The binder, a nanobody, covered a largely helical surface of the head-to-tail adaptor, where aliphatic side chains lay among charged ones, most of them acidic. All structures and binding outcomes described here were predicted by computation, and none came from an experiment.

Target sequence: MINDTDKAVTLEFPDAETAYAGAPSVIGEIGWVAEQAALRPIGVQLGREFWLRKAAVLDRIALNEVAEYSAEVAEDAVQAAASAALRLIEFDEQNHNDSGRSGPGSLRFWDPIVGAGRRAYVRQQYLSWSLSQGS

Starting nanobody sequence: QVKLEESGGGLVQAGGSLRLSCAASGRTFSTYTMGWFRQTPGKERELVAAITSRRGSTHYADSVKGRFTISRDNAKSTVYLQMNSLKPEDTAVYYCAAFYGTDFGSYWGPGTQVTVSS

The two are predicted to dock like this:
């Protein structure tokens, strides 16, 4: 039997398969993010969902390219994923969201110097967000 | 900023081929994901093909897999869509788009009409 405390600990460090199990297709997410940016009224800031889904799809692309190609080919995708992850982290810090949307406990266990730590934050946040949509 | 201009659209019979081109101007073309959307009247735009930055992977909608091929030439700042085995349902305005660049913006061309007749 898994209680709420065990679920919270399990969610802190999800792998990509767990984090993205319910995610829509990569091509669909690429299109959604591109259209949200294009449809934005002048002066209206994009919300957290946009930055989260953008970081998530770039993380998925980078994972696919690392799995399918050489490190040289995948380098641009990995950098893009790390940059988008950093943007989400900066968004969350600017808004100081302590509401628990990212789960119970601390929201800060990423490494801003290492891109892999930034991308791990995205996976944790995406899983937490997607579960909140389904409950 | 990136400015985009499509070309290569037109009228073609079913089963035929067309090659769309999208010329980009502006800095850092190679850092953008480039894609082709299409839109028919009364329907939402659909991203049918995307190629990630510089030398990245390609992604296709199921409706065009095996028939369409996206490619890029970073030296010429140009992205291409080779469309083979065209069907009447491929009739649409096709838009070139650049997105996921360093400025996090999304840029679109004015579109080019593709009409596939029976």
């Amino acid at each position: 039997m898994i209680n709420d405390t065990d679920k919270a600990v399990t969610l802190e460090f999800p792998d990509a398969e767990t984090a993205y199990a319910g995610a829509p297709s990569v091509i669909g997410e690429i299109g959604w993010v591109a259209e949200q940016a294009a449809l934005r009224p002048i002066g209206v800031q994009l919300g957290r969902e946009f930055w989260l889904r953008k970081a998530a799809v770039l993380d998925r692309i980078a994972l696919n390219e690392v799995a399918e190609y050489s490190a040289e080919v995948a380098e641009d995708a990995v950098q893009a994923a790390a940059s988008a992850a950093l943007r989400l982290i900066e968004f969350d810090e600017q808004n100081h969201n302590d509401s628990g949307r990212s789960g119970p406990g601390s929201l800060r266990f990423w490494d801003p110097i290492v891109g892999a730590g930034r991308r791990a934050y995205v996976r944790q946040q995406y899983l937490s967000w997607s579960l909140s949509q389904g409950s | 900023q990136v400015k985009l201009e499509e070309s290569g659209g037109g009228l073609v019979q079913a089963g035929g081929s067309l090659r769309l081109s999208c010329a980009a101007s502006g800095r850092t073309f190679s850092t953008y994901t480039m894609g082709w959307f299409r839109q028919t009247p009364g329907k939402e735009r659909e991203l049918v093909a995307a190629i990630t930055s510089r030398r990245g992977s390609t992604h296709y909608a199921d409706s065009v897999k095996g028939r369409f091929t996206i490619s890029r030439d970073n030296a010429k700042s140009t992205v291409y869509l080779q469309m083979n085995s065209l069907k009447p349902e491929d009739t649409a305005v096709y838009y070139c788009a650049a997105f996921y660049g360093t400025d996090f913006g999304s840029y679109w061309g004015p579109g080019t009409q593709v009409t596939v007749s029976s």

Residues are numbered sequentially along each chain, not by an antibody scheme. In the starting model, the nanobody's framework residues Phe37, Leu47 and Trp108 lay along the target's helical stretch from Ile27 to Ala38. Of its three binding loops, CDR2 reached target Glu65 and Asp76, CDR3 covered a patch that included target Ile30 and Leu58, and CDR1 made no steady contact. Each trial altered the parent sequence, meaning the best design up to that point.

Trial 1 combined Phe99Arg, Tyr100Lys and Gly105Thr in CDR3, and ranked far lower than the starting sequence. Phe99 had rested on target Ile30 and Ala34, and Tyr100 on target Lys54 and Leu58, while Gly105 had no regular partner. The variant could not be placed reliably on the target. Putting positive charges against mostly nonpolar side chains and a lysine was a plausible cause, although no single change could be blamed.

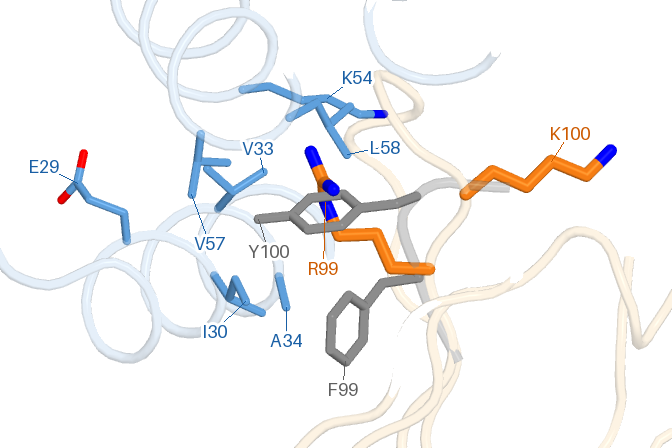
Phe99Arg and Tyr100Lys laid onto the parent pose near target Ile30, Ala34, Lys54 and Leu58, with old side chains gray, new ones orange and target residues blue. In every panel, a dashed line is a polar contact in that particular model; the text counts only contacts that most of the models share.

In trial 2, the CDR1 change Tyr32Leu was expected to reduce affinity. The tyrosine had no stable contact with the target and the variant's position was uncertain, so the contacts did not explain the loss.

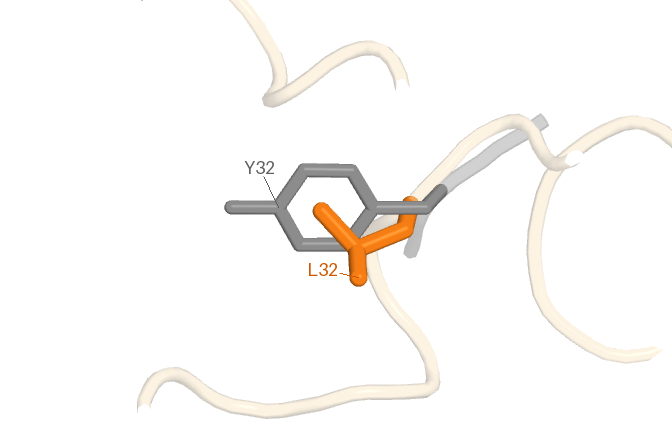
Tyr32Leu, with no target residue near enough to be drawn.

Trial 3 made the change Gly56Ser in CDR2, and the design ranked lower. Gly56 had only grazed target Glu65, and no dependable pose emerged with serine. Glycine allows backbone angles that other residues adopt poorly, so the loop may have needed it for its shape.

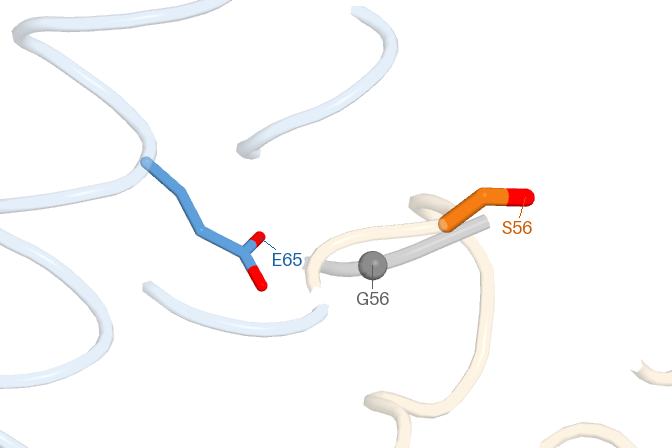
Gly56Ser laid onto the parent pose beside target Glu65.

Ser53Lys, Arg55Val and Ser106Tyr, made together in trial 4, were expected to reduce affinity greatly. In CDR2, Ser53 had brushed target Asp76 and Ala77, and Arg55 target Val73; in CDR3, Ser106 had sat against target Ala37. Larger residues might have crowded either serine site, but without a reliable model of the variant this remained conjecture.

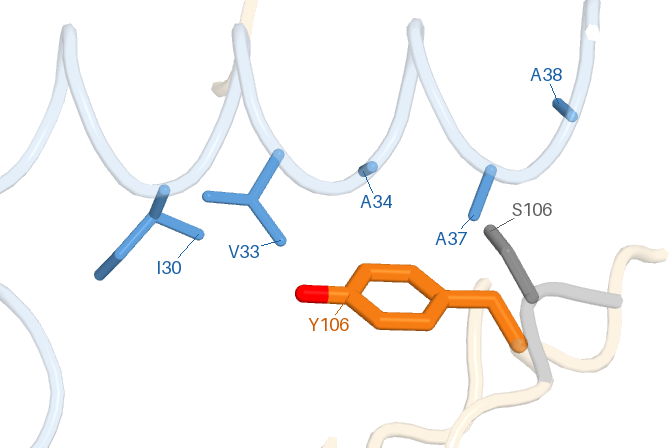
Ser106Tyr with target Ala34, Ala37 and Ala38.

Trial 5 introduced Thr31Ile, Phe99Met and Ser106Asn, and ranked lower. Thr31 in CDR1 had no consistent partner, whereas the two CDR3 residues had lain against target Ile30, Ala34 and Ala37. Flexible methionine may have covered this helix less well than a flat ring did, but the new pose was uncertain and the changes could not be separated.

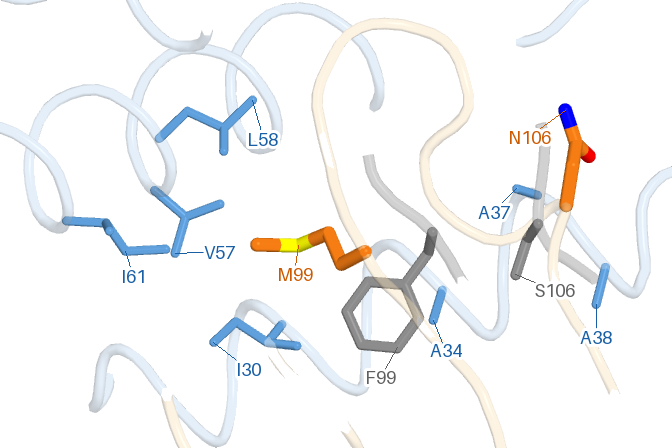
Phe99Met and Ser106Asn with target Ile30, Ala34 and Ala37.

With Arg55Asp, Gly56Pro and Tyr100Asn, trial 6 ranked lower. The two CDR2 residues had lightly touched target Val73 and Glu65, and Tyr100 had leaned on target Lys54 and Leu58. No convincing complex was predicted. Each change carried a possible cost: a negative charge near an acidic surface, a constrained loop backbone, or the loss of aromatic packing.

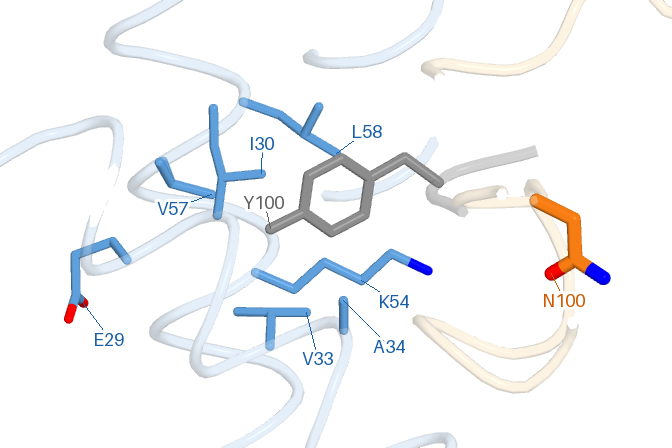
Tyr100Asn laid onto the parent pose near target Lys54, Val57 and Leu58.

Trial 7 brought together Arg55Gly, His59Trp and Tyr100Ile, and was expected to enhance affinity greatly. In CDR2, His59 had only skimmed target Val26, Ile27, Ile30 and Ile61, whereas tryptophan packed against them all. Gly55 had no steady contact, and Ile100 kept target Leu58 but not Lys54. Nearby, binder Thr52 shifted its packing from target Ile61 to Glu65, and binder Gly56 gained a backbone hydrogen bond to target Tyr69. Covering an aliphatic patch with the broad indole ring was the likeliest source of the gain, though this trial did not isolate it. All three changes entered the parent sequence.

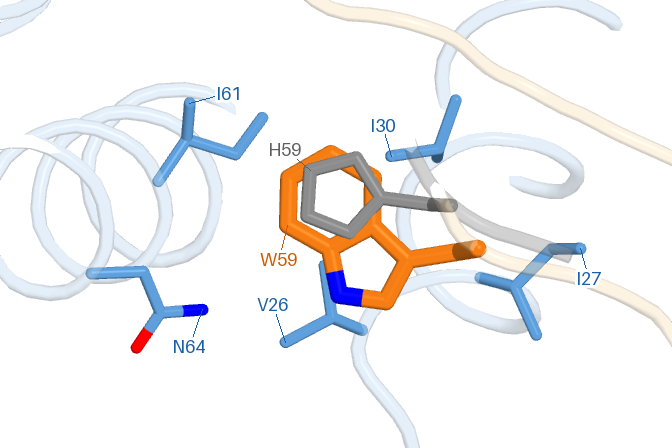
His59Trp with target Val26, Ile27, Ile30, Ile61 and Asn64.

Trial 8 added Arg54Val, Gly56Gln and Ser106Gln, and ranked far lower than the new parent sequence. Arg54 in CDR2 had formed a salt bridge with target Asp76, while Gly56 and Ser106 had made hydrogen bonds to target Tyr69 and the backbone of Ala34, respectively. None of the replacements held a steady contact, and binder Ser57 also lost its hydrogen bonds to target Glu65. The combination appeared to undo much of the polar attachment of CDR2.

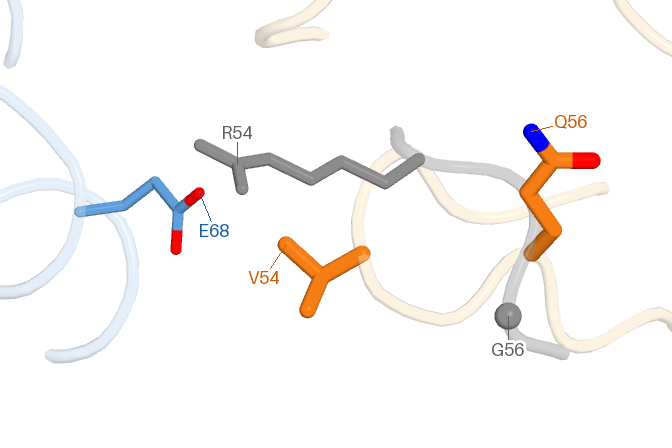
Arg54Val and Gly56Gln near target Glu68, with the parent laid onto the new pose.

Arg54Asn alone, in trial 9, was expected to reduce affinity sharply. Arginine had both packed against target Asp76 and paired with its charge, and the variant had no well-defined pose. Asparagine is polar but shorter and neutral, which suggested that this site needed reach, positive charge or both.

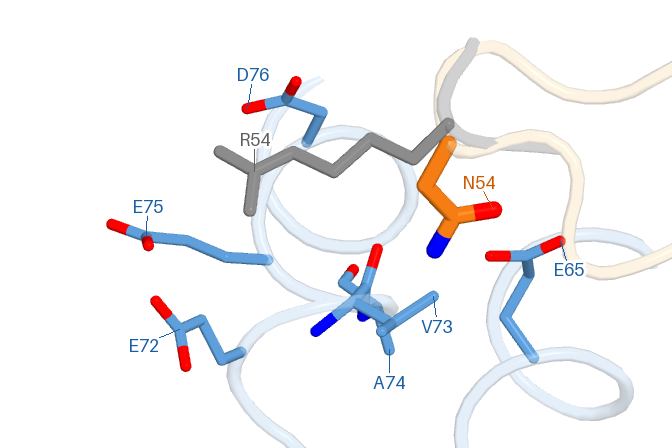
Arg54Asn laid onto the parent pose near target Glu72, Glu75 and Asp76.

Trial 10 joined Arg54Asn with Thr52Ile and Ser106Trp, and ranked lower. The nanobody adopted a different pose, in which Ile52 met target Val26, Trp106 met target Ile30, and Asn54 just reached target Glu68 and Tyr69. The new nonpolar contacts apparently did not repay the loss of the salt bridge to target Asp76 and the hydrogen bonds to Glu65 and Ala34.

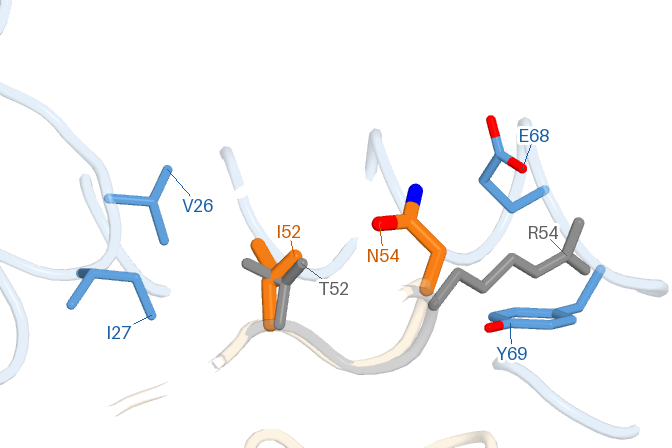
Arg54Asn and Thr52Ile with target Val26, Ile27, Glu68 and Tyr69, the parent laid onto the new pose.

In trial 11, the CDR3 change Ile100Trp ranked higher. Isoleucine had packed only against target Leu58, but tryptophan extended to Ile30, Val33, Val57 and Ile61 as well. Its large ring system probably suited this site because it could span nonpolar side chains from two helical segments. Elsewhere, framework Arg45 gained a salt bridge with target Glu35, and binder Trp59 reached target Asn64. Trp100 was carried forward.

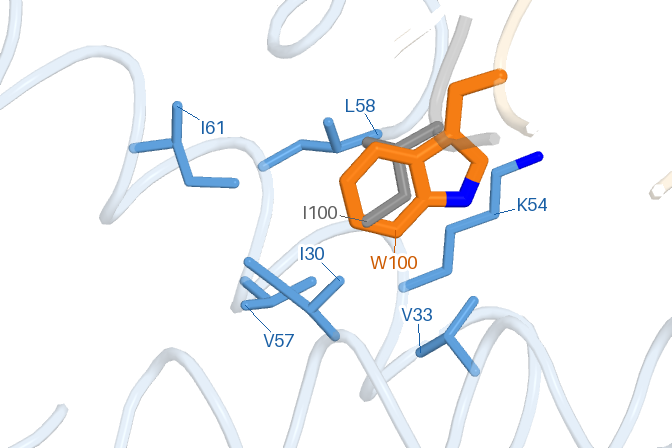
Ile100Trp with target Ile30, Val33, Val57, Leu58 and Ile61.

Trial 12 tested Arg54Gly, for which a large reduction in affinity was expected. Glycine lost the contact with target Asp76 and formed no lasting one in its place. The framework was affected too: Phe37 no longer packed against target Ala34 and Glu35, and Arg45 lost its salt bridge. Arg54 may therefore have helped to seat the whole nanobody.

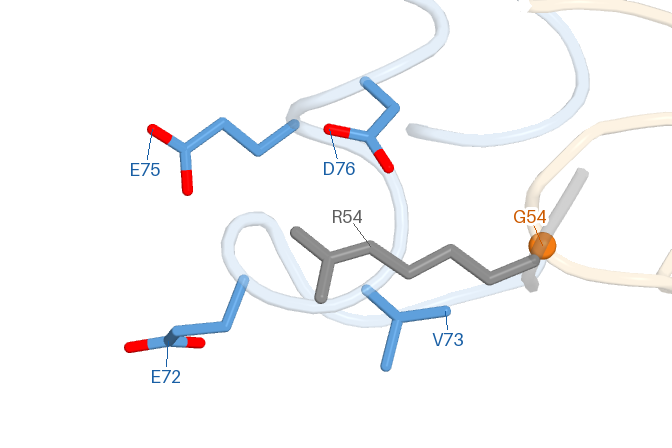
Arg54Gly with target Glu72, Val73, Glu75 and Asp76.

The change in trial 13, Trp59Met, ranked lower. Methionine retained target Val26, Ile27 and Ile30 but gave up Ile61 and Asn64. Hydrophobic character alone thus seemed insufficient. Like histidine before it, methionine engaged less of the patch than the indole ring did.

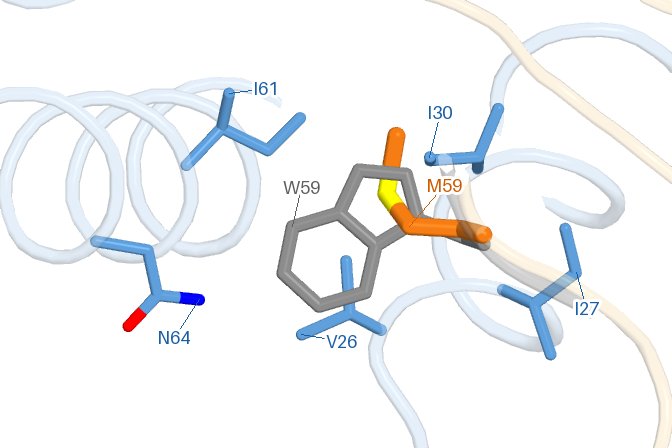
Trp59Met with target Val26, Ile27, Ile30, Ile61 and Asn64.

Ser57Thr, in trial 14, was expected to reduce affinity. This CDR2 residue kept its hydrogen bonds to target Asn64 and Glu65 but ceased to pack against Glu65. Threonine preserves the hydroxyl and adds a methyl group, which may have prevented an equally close fit.

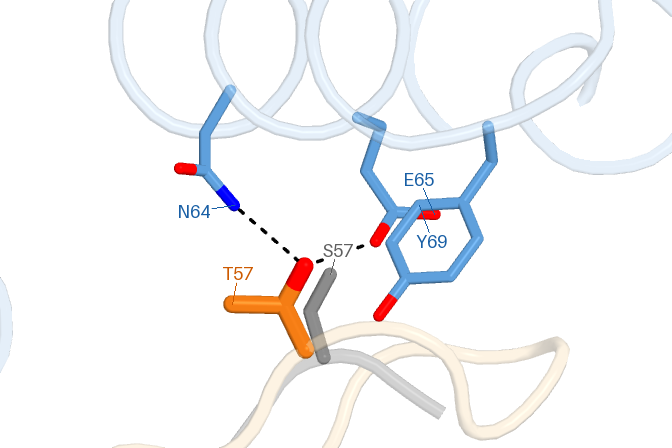
Ser57Thr with target Asn64, Glu65 and Tyr69.

Trial 15 restored a starting residue through Gly55Arg, and the design ranked higher. Where glycine had lacked a partner, arginine formed a salt bridge with target Glu72, plausibly improving the charge match between CDR2 and this acidic region. Binder Ser57 gained packing against target Tyr69 and lost its hydrogen bond to Asn64, while binder Phe37 and Phe104 lost their packing on target Ala34 and Trp51, respectively. Arg55 was kept in the parent sequence. In the starting design it had merely brushed target Val73, so its role seemed to depend on the surrounding interface. Its removal in trial 7 may have contributed nothing to that gain.

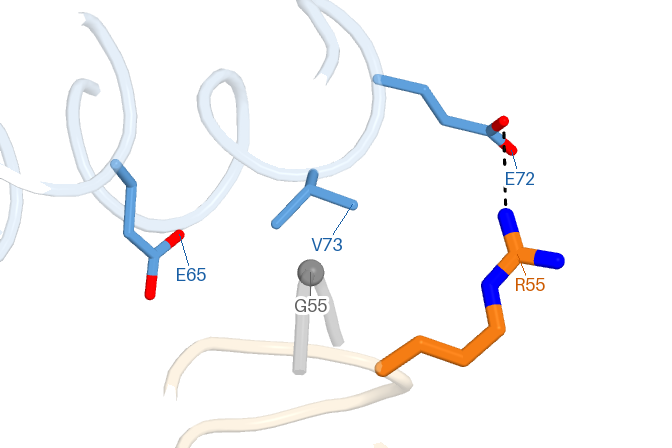
Gly55Arg with target Glu65, Glu72 and Val73.

Tyr32Leu, Thr33Leu and Ser106Asn, in trial 16, left the ranking about the same. The two CDR1 positions joined the interface, Leu32 against target Asp76 and Ala77 and Leu33 against target Ile30, while binder position 106 stayed marginal. Binder Trp59 lost target Ile30, however, and contacts around binder Thr52 and Ser57 were rearranged. Gains and losses may have cancelled, and the changes were not retained.

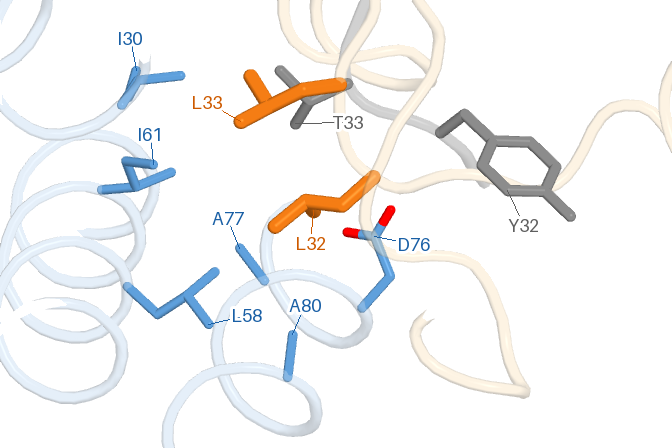
Tyr32Leu and Thr33Leu with target Ile30, Asp76 and Ala77, the parent laid onto the new pose.

In trial 17, the CDR3 change Phe104Val was expected to leave affinity essentially unchanged. Phenylalanine by now had no persistent contact, whereas valine packed against target Phe50 and Trp51. Binder Phe37 regained target Ala34, and binder Ser106 formed hydrogen bonds to the target backbone at Ala34 and Ala38. These added contacts did not explain the neutral outcome, and the parent sequence stood.

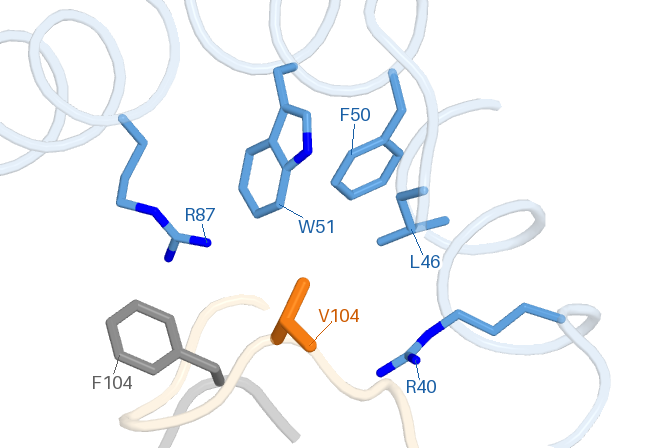
Phe104Val with target Phe50 and Trp51.

Trial 18 made the change Gly56Asn, which ranked far lower. Glycine had lain at the edge of target Glu65 and Val73, and asparagine found no stable partner. Its neighbor Ser57 lost a backbone hydrogen bond to target Glu65 and its packing against Tyr69. As with Gly56Ser, a side chain here probably disturbed the conformation of the loop.

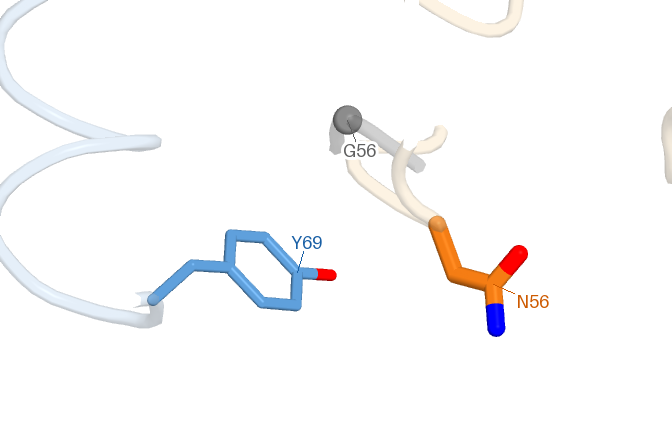
Gly56Asn near target Tyr69, with the parent laid onto the new pose.

The best design was that of trial 15, which ranked far higher than the start and had a confidently predicted interface. Because Arg55 had been restored, its only net changes were His59Trp and Tyr100Trp.

Final nanobody sequence: QVKLEESGGGLVQAGGSLRLSCAASGRTFSTYTMGWFRQTPGKERELVAAITSRRGSTWYADSVKGRFTISRDNAKSTVYLQMNSLKPEDTAVYYCAAFWGTDFGSYWGPGTQVTVSS

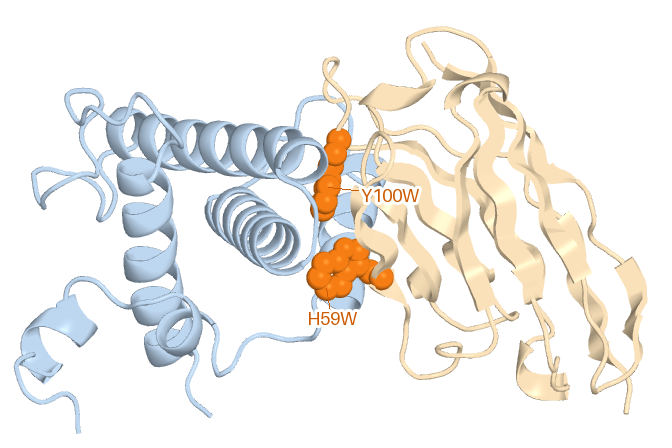
The final complex, with the target pale blue, the nanobody pale orange and the side chains that differ from the start shown as orange spheres.

Against this target, the predictions favored broad aromatic side chains over the aliphatic patch and positive charges beside the acidic residues. Tryptophan was the preferred residue among those tried at binder positions 59 and 100, where both rings met target Ile30 and Ile61. Binder Phe99, Ala50 and the framework residues Phe37, Leu47 and Trp108 completed the packing, and Arg45 paired with target Glu35, although none of these was changed alone. In CDR2, the models favored arginine at position 54 for target Asp76 and at position 55 for target Glu72, small hydroxyl residues at positions 52 and 57 for target Glu65, and glycine at position 56.

The predictions argued most consistently against replacing binder Arg54 or Gly56, since every variant that did so ranked lower. They also disfavored smaller side chains at binder positions 59 and 100, threonine's extra branch at position 57 and, on the evidence of a combined trial, positive charges at positions 99 and 100. Additional contacts from CDR1 or binder position 104 brought no predicted gain in affinity.